# Designing a minibinder against peptide-methionine (R)-S-oxide reductase

The surface we want to cover is mostly loops and strands, with exposed aromatic side chains and a few charges. It belongs to a peptide-methionine (R)-S-oxide reductase from Pseudomonadota, and our binder is a helical protein of 86 residues.

Target: MLRQLNLNDEHRNGTFSCAGCEQRLFSSTTKFDSGTGWPSFWQPLDHAVDTLEDRSFGMRRTAVNCSNCGGHLGHVFDDGPRPTGLRYCMNGVAMRFTPQA

Starting binder: QDLEEDLDYLEKYLEDKEKRKKKPNLFLDAGVIMESKIGEKLPEFAKKYRGKIPELNNALVESEEKAEEAYEELLEIVREAKKKLQ

Predicted starting complex, target first:
């Protein structure tokens, strides 16, 4: 088995998919460097994710889950870039990358 | 919920070699706590470790040996934060 690469540093054109069910989640075209070390996107693919309130640790965050399998992917914040103003801060190990040929 | 309780929670899961593997967001949660609550009370500490937590998270999928090292490193970071807050 080849090791999985650090998706924060992934810069090729392609698609990020759910590691659990392989549903496509994000296009590389929406990926940006947030300075956090976590792979970050300003928009998911249509209908790819669900959101729900997360009150863990006394914080109110918006959890982001795969809409197909329910797997937890990370959180979305309102401090992202245009056009959406959103930062989907994703756990890279919950996704796999497929480069575009 | 206060920071000491958050750190106790993280430590509890990180100490248990079986439970930590079943908590897939442990590093993600630690990162948010580091940037928010720890950053408010221990800004120099948070700055020191800001980029380390996502690096450790990535190690979880490199190998079993690297994953075990990553859990132990995060545990030490949590314990250091607890000491500085006491």
């Amino acid at each position: 088995m080849l090791r999985q690469l650090n998706l924060n540093d992934e810069h090729r054109n392609g698609t990020f998919s759910c590691a659990g069910c392989e549903q496509r989640l994000f296009s590389s075209t929406t990926k940006f460097d947030s300075g956090t070390g976590w792979p970050s996107f300003w928009q998911p693919l249509d209908h790819a994710v669900d959101t729900l309130e997360d009150r863990s640790f006394g914080m109110r965050r918006t959890a982001v889950n795969c809409s197909n399998c329910g797997g937890h992917l990370g959180h979305v914040f309102d401090d992202g870039p245009r056009p959406t103003g959103l930062r989907y801060c994703m756990n890279g190990v919950a996704m796999r990358f497929t480069p575009q040929a | 919920q206060d920071l000491e309780e958050d750190l106790d929670y993280l430590e509890k899961y990180l100490e248990d070699k079986e439970k930590r593997k079943k908590k897939p967001n442990l590093f993600l949660d630690a990162g948010v706590i580091m940037e928010s609550k720890i950053g408010e009370k221990l800004p120099e500490f948070a700055k020191k470790y800001r980029g380390k937590i996502p690096e450790l998270n990535n190690a979880l999928v490199e190998s079993e040996e690297k994953a075990e090292e990553a859990y132990e490193e995060l545990l030490e970071i949590v314990r250091e934060a607890k000491k500085k807050l006491q």

Every structure and effect we discuss comes from computation, with nothing measured. At the outset, binder helix 1 rests on the target's Phe57, helix 3 spans its Trp38, Phe57, Met59 and Arg61, and helix 4 runs past its Trp38, Asn91 and Val93. Each mutant is made from, and compared with, the best design so far.

## E4L

We begin with E4L, which is predicted to be tolerated. Neither glutamate nor leucine at this helix 1 position makes steady contact with the target, so we keep the starting design.

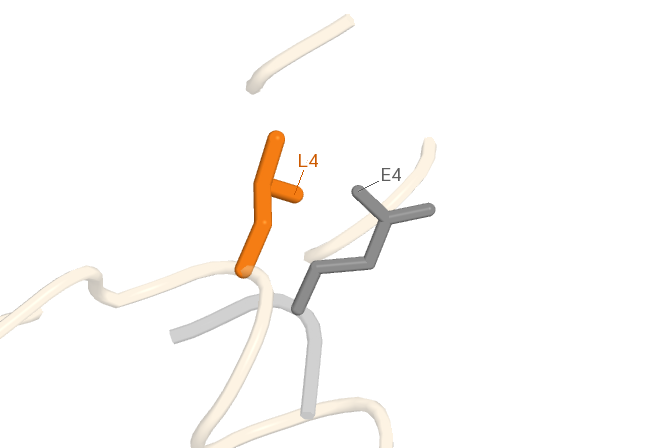
E4L has no target residue close enough to draw; in these close-ups, old side chains are gray, new ones orange and target residues blue. Here and below, any dashes link polar atoms that lie close in one sampled model; the text goes by what most predictions agree on, which may be fewer bonds.

## D29E, P54K and V61Y

With D29E, P54K and V61Y, predicted binding is much weaker. Originally, the binder's Asp29 forms a salt bridge with the target's Arg61, Pro54 lies against the target's Gly37 and Trp38, and Val61 meets its Val93. All three replacements are larger and may fit poorly, but the mutant has no reliable placement to inspect.

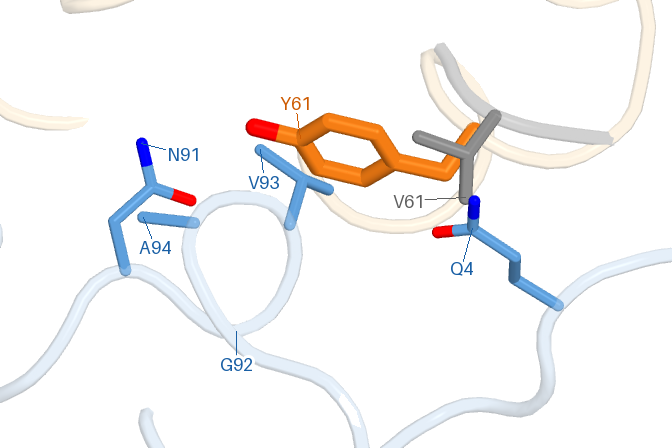
V61Y, overlaid on the earlier pose, near the target's Asn91, Gly92 and Val93.

## P54Q and N58H

The pair P54Q and N58H is computed to be strongly unfavorable. It replaces the compact proline ring in helix 4, along with an asparagine that hydrogen-bonds to the target's Asn6. The model cannot dock this mutant convincingly, and either mutation could be responsible.

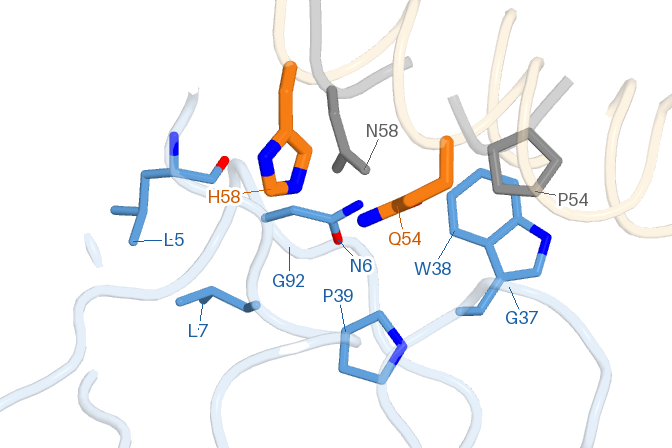
N58H and P54Q near the target's Asn6, Gly37 and Trp38.

## F27K, D29W and N57Q

Together, F27K, D29W and N57Q are predicted to be severely damaging, leaving the binder's position uncertain. Its Phe27 only grazes the target's Trp38, but the other sites matter chemically: tryptophan cannot form Asp29's salt bridge, and glutamine lengthens the side chain that hydrogen-bonds to the target's Asn91.

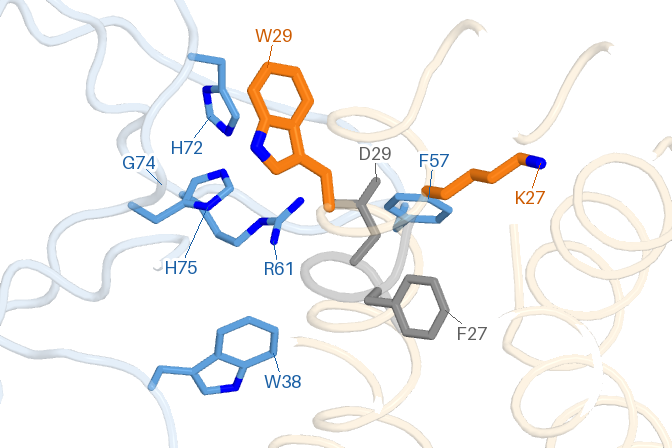
D29W and F27K, overlaid on the earlier pose, near the target's Trp38, Phe57 and Arg61.

## Y9M and P54Q

Predicted binding is weaker for Y9M with P54Q. The binder gives up Tyr9's ring against the target's Phe57 and Pro54's against its Trp38. Flexible chains may cover these aromatics less well, though no dependable pose emerges to confirm that.

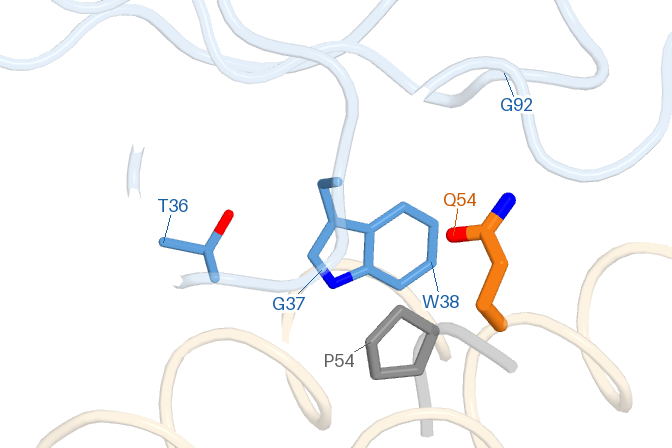
P54Q near the target's Thr36, Gly37 and Trp38.

## I53L, P54K and N58Q

Combining I53L, P54K and N58Q in helix 4 is computed to be highly unfavorable, again without a settled pose. The binder's Ile53 only brushes the target's Trp38, whereas Pro54 and Asn58 make firmer contacts. Every mutant lacking Pro54 has done poorly, which suggests the ring matters, although it never changes alone.

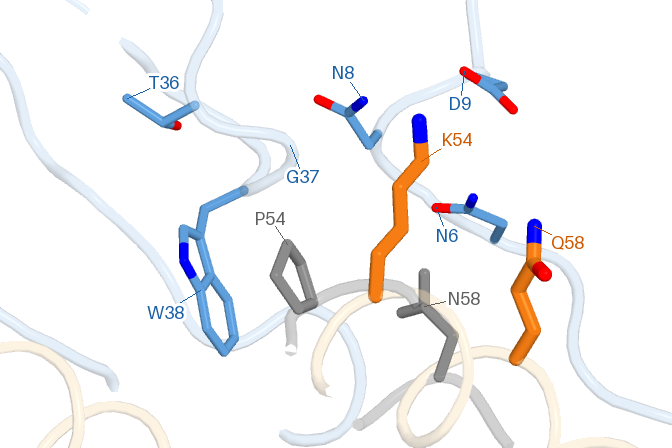
P54K and N58Q, overlaid on the earlier pose, near the target's Asn6, Gly37 and Trp38.

## Q1D, F27Y and E62K

For Q1D, F27Y and E62K, predicted binding is far weaker, and docking is uncertain. The binder's Gln1 lies on the target's Phe57, while Phe27 and Glu62 hardly reach its Trp38 and Arg3. Lysine might repel that arginine, but such peripheral contacts explain little.

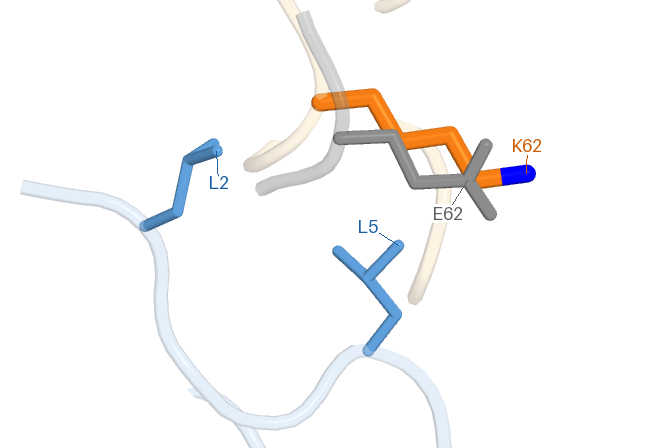
E62K near the target's Leu2 and Leu5.

## Q1L and V32Y

Q1L with V32Y is predicted to be tolerated. In helix 3, the tyrosine keeps valine's contact with the target's Arg61 and trades Met59 for Phe77, while the binder's Leu1 lets go of the target's Phe57. Gains and losses may cancel, and the starting design stays.

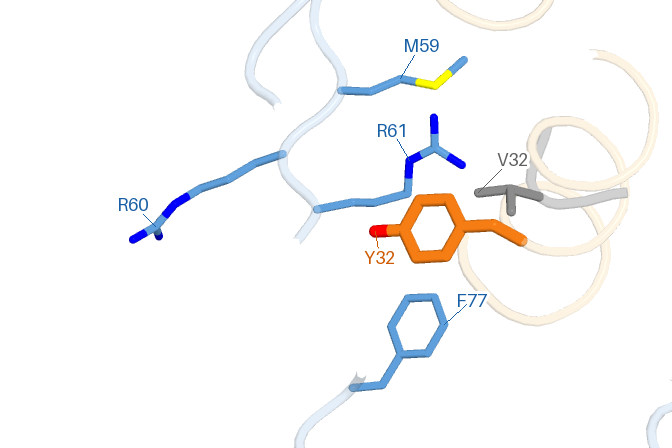
V32Y near the target's Met59, Arg61 and Phe77.

## K12E, L14A and S36W

The combination K12E, L14A and S36W is predicted to be advantageous. Binder positions 12 and 14 make no steady target contact. At 36, a serine that scarcely reaches the target's Met59 becomes a broad ring covering Met59 and Phe77, and the binder's Glu35 gains a salt bridge with the target's Arg87. Tryptophan is the plausible cause, though not isolated. All three mutations go forward.

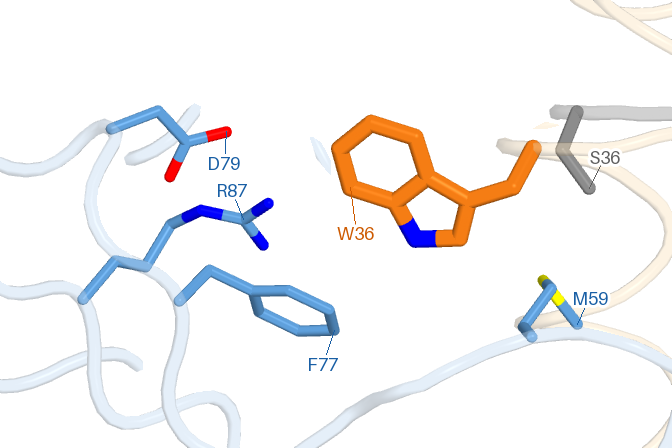
S36W near the target's Met59, Phe77, Asp79 and Arg87.

## G31V

G31V alone is computed to be very unfavorable. The binder's Gly31, in helix 3, sits just within reach of the target's Trp38. A branched side chain probably crowds that ring or strains the helix, but the resulting pose is too uncertain to tell.

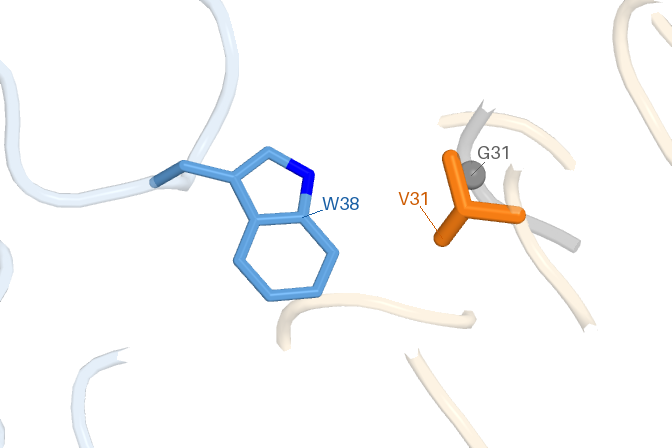
G31V beside the target's Trp38.

## Q1E, D6N and K37R

Q1E, D6N and K37R make predicted binding weaker. All three binder positions still engage the target's Phe57, and Glu1 even adds a hydrogen bond to its backbone. Elsewhere, the binder's Asn58 loses the hydrogen bond it has been making to the target's Leu5 backbone. That may contribute, but the local contacts offer no explanation.

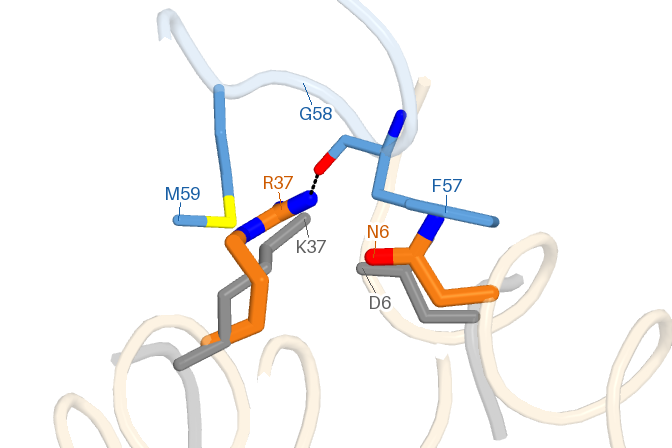
K37R and D6N near the target's Phe57, Gly58 and Met59.

## N57A

On its own, N57A is predicted to be highly damaging, with no trustworthy pose. The binder's Asn57 both rests on the target's Trp38 and hydrogen-bonds to its Asn91. Alanine lacks the reach and the amide, so we infer that this dual role anchors helix 4.

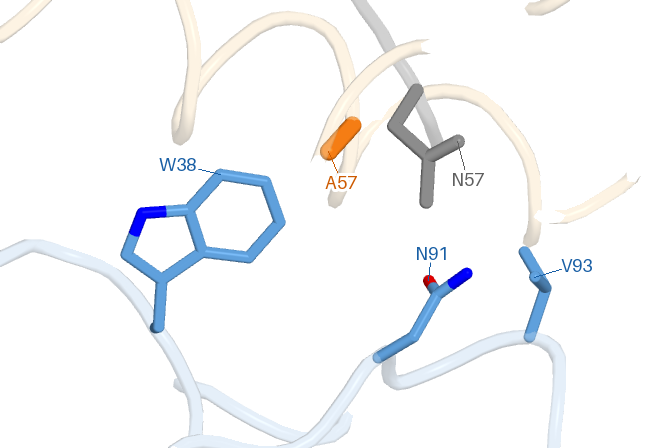
N57A near the target's Trp38, Asn91 and Val93.

## R50L

With R50L, predicted binding is much stronger. Both side chains lie against the target's Thr36, so the contacts alone do not explain the gain. Leucine may cover the threonine's methyl group without the cost of confining a flexible, charged chain. This mutant becomes the best design so far.

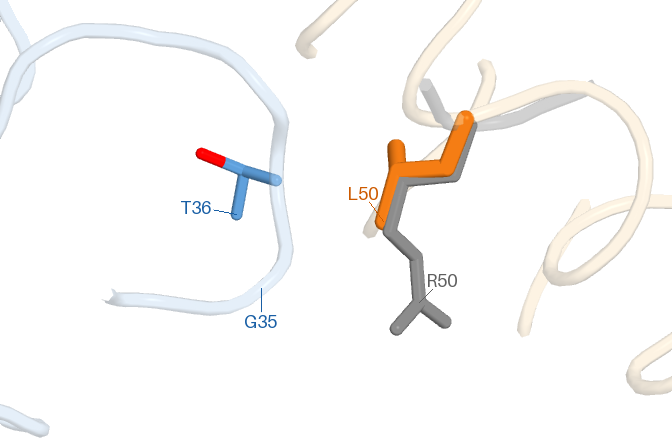
R50L near the target's Gly35 and Thr36.

## W36K and N58K

Introducing W36K and N58K is computed to be strongly unfavorable. The binder's Trp36 has been covering the target's Met59, Phe77 and Asp79, and Asn58 has been holding its Leu5. Lysines would mimic neither ring nor amide well, and the model finds no convincing arrangement.

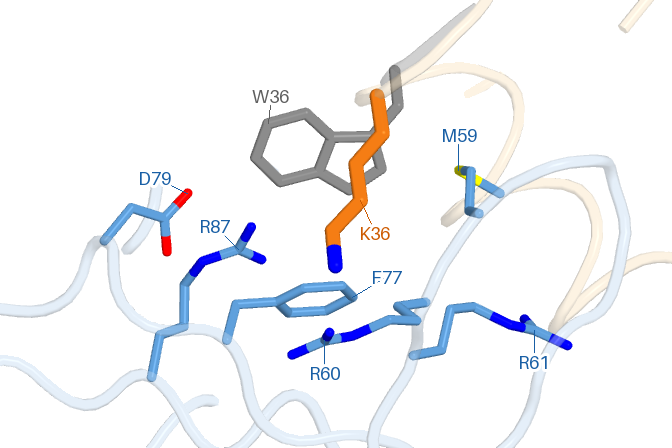
W36K, overlaid on the earlier pose, near the target's Met59, Phe77, Asp79 and Arg87.

## N58W

N58W is predicted to be damaging. Tryptophan spreads over the target's Gln4 to Leu7, Gly92 and Val93, but asparagine's hydrogen bond to the Leu5 backbone disappears, as does the binder's Glu62 contact with that leucine. Broader coverage apparently cannot replace a precise fit.

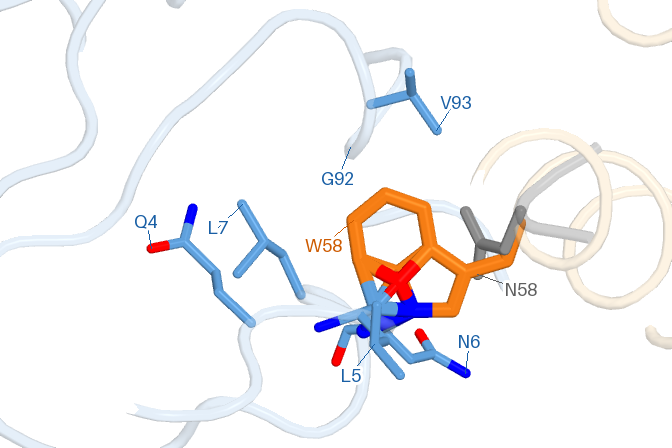
N58W near the target's Leu5, Asn6, Gly92 and Val93.

## E35Q

Predicted binding becomes far weaker with E35Q. Removing this helix 3 charge should relieve repulsion from the target's Asp79, but it breaks the salt bridge with its Arg87. The binder's Leu50 also leaves the target's Thr36. The bridge seems to outweigh the repulsion.

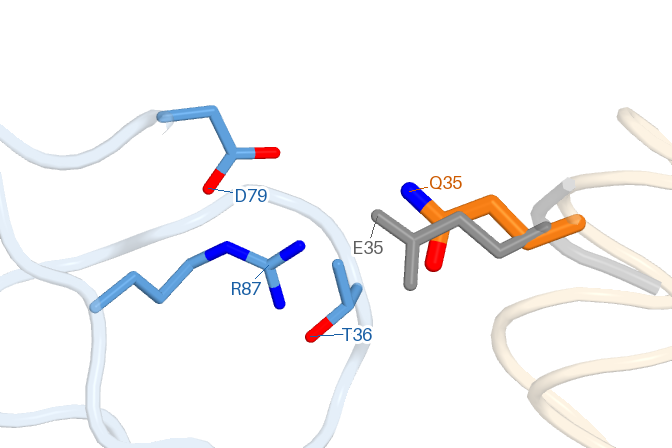
E35Q near the target's Thr36, Asp79 and Arg87.

## Q1R, W36L and N58Y

Q1R, W36L and N58Y together are computed to be very unfavorable. The binder's Arg1 leaves the target's Phe57, and Leu36 only skims its Met59 and Phe77. The new Tyr58 hydrogen-bonds to the target's Leu5 and Leu7 backbone, but the binder's Glu62 loses Leu5. We cannot apportion the damage.

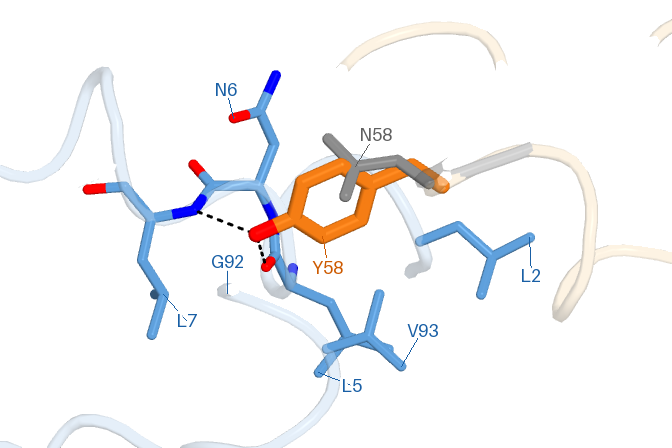
N58Y near the target's Leu5, Asn6, Leu7 and Val93.

## I33V and W36S

Shrinking two helix 3 residues, through I33V and W36S, leaves predicted binding weaker. Valine no longer reaches the target's Phe57, and serine gives up its Phe77 and Asp79 while hardly touching Met59. Uncovering hydrophobic surface is a likely reason.

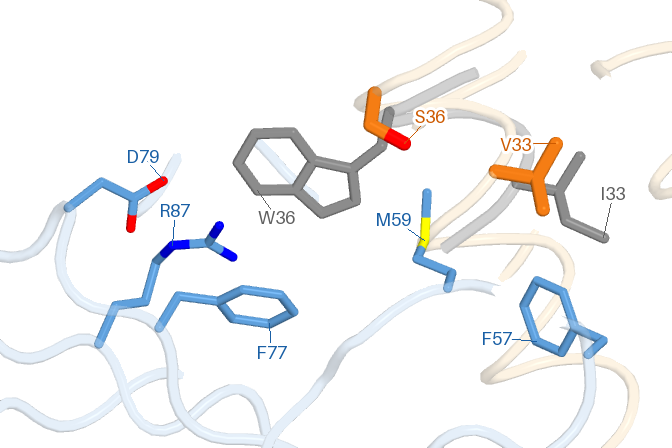
W36S and I33V near the target's Phe57, Met59 and Phe77.

## V32Y and W36Q

V32Y with W36Q is predicted to be advantageous. The binder's Tyr32 covers the target's Met59, Arg61 and Phe77, while Gln36 sits lightly by its Asp79 and Arg87. The binder's Asp29 and Ile33 shift from the target's Phe57 to Met59, and Asp6 also leaves Phe57.

Tyrosine seems to take over tryptophan's job, leaving a polar residue beside the charges. Since V32Y brought no gain alongside Q1L, context probably matters, and neither mutation earns sole credit. We keep both.

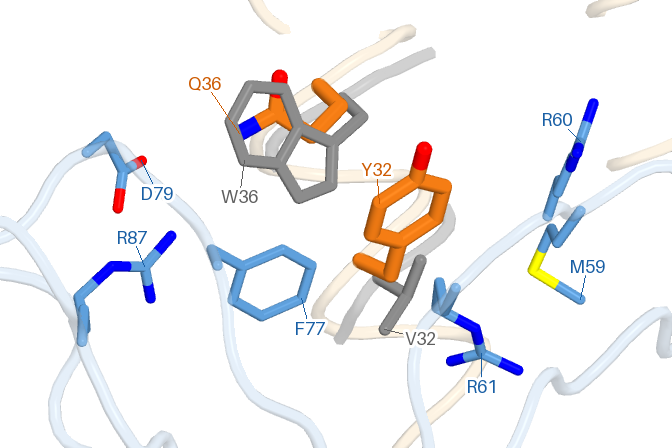
V32Y and W36Q near the target's Met59, Arg61, Phe77 and Arg87.

## The resulting design

This last mutant is the best overall, carrying K12E, L14A, V32Y, S36Q and R50L. Its interface is confidently modelled, and predicted binding is much stronger than at the start.

Final binder: QDLEEDLDYLEEYAEDKEKRKKKPNLFLDAGYIMEQKIGEKLPEFAKKYLGKIPELNNALVESEEKAEEAYEELLEIVREAKKKLQ

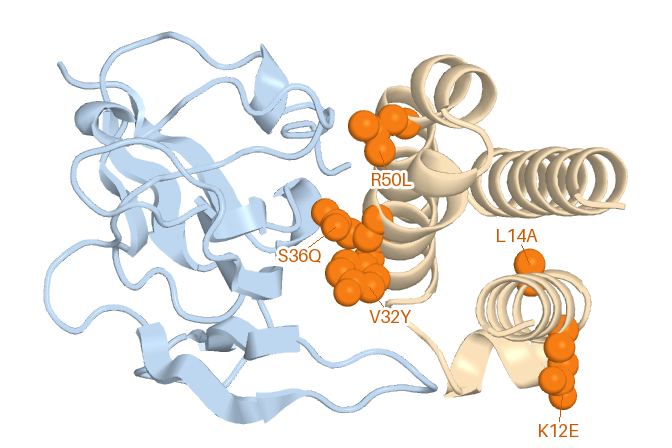
The final complex, with the target pale blue, the binder pale orange and side chains that differ from the start as orange spheres.

## What this target wants

Along binder helix 3, the predictions favor an aromatic ring over the target's Met59 and Phe77, best supplied here by Tyr32 paired with Gln36. They favor acids at binder positions 29 and 35, facing the target's Arg61 and Arg87, with the clearest evidence at 35. The binder's Tyr9, Leu28 and Ile33 add nonpolar cover for the target's Phe57, Trp38 and Met59, respectively.

Along helix 4, they favor leucine at 50 against the target's Thr36, and asparagines at 57 and 58 bonding to its Asn91 and Leu5 backbone. Compact Pro54 and Val61 seem worth keeping, though neither is tested alone.

The predictions argue against adding bulk at binder position 31 or 58, neutralizing Glu35, trimming Asn57, or removing the ring at 36 without supplying one at 32.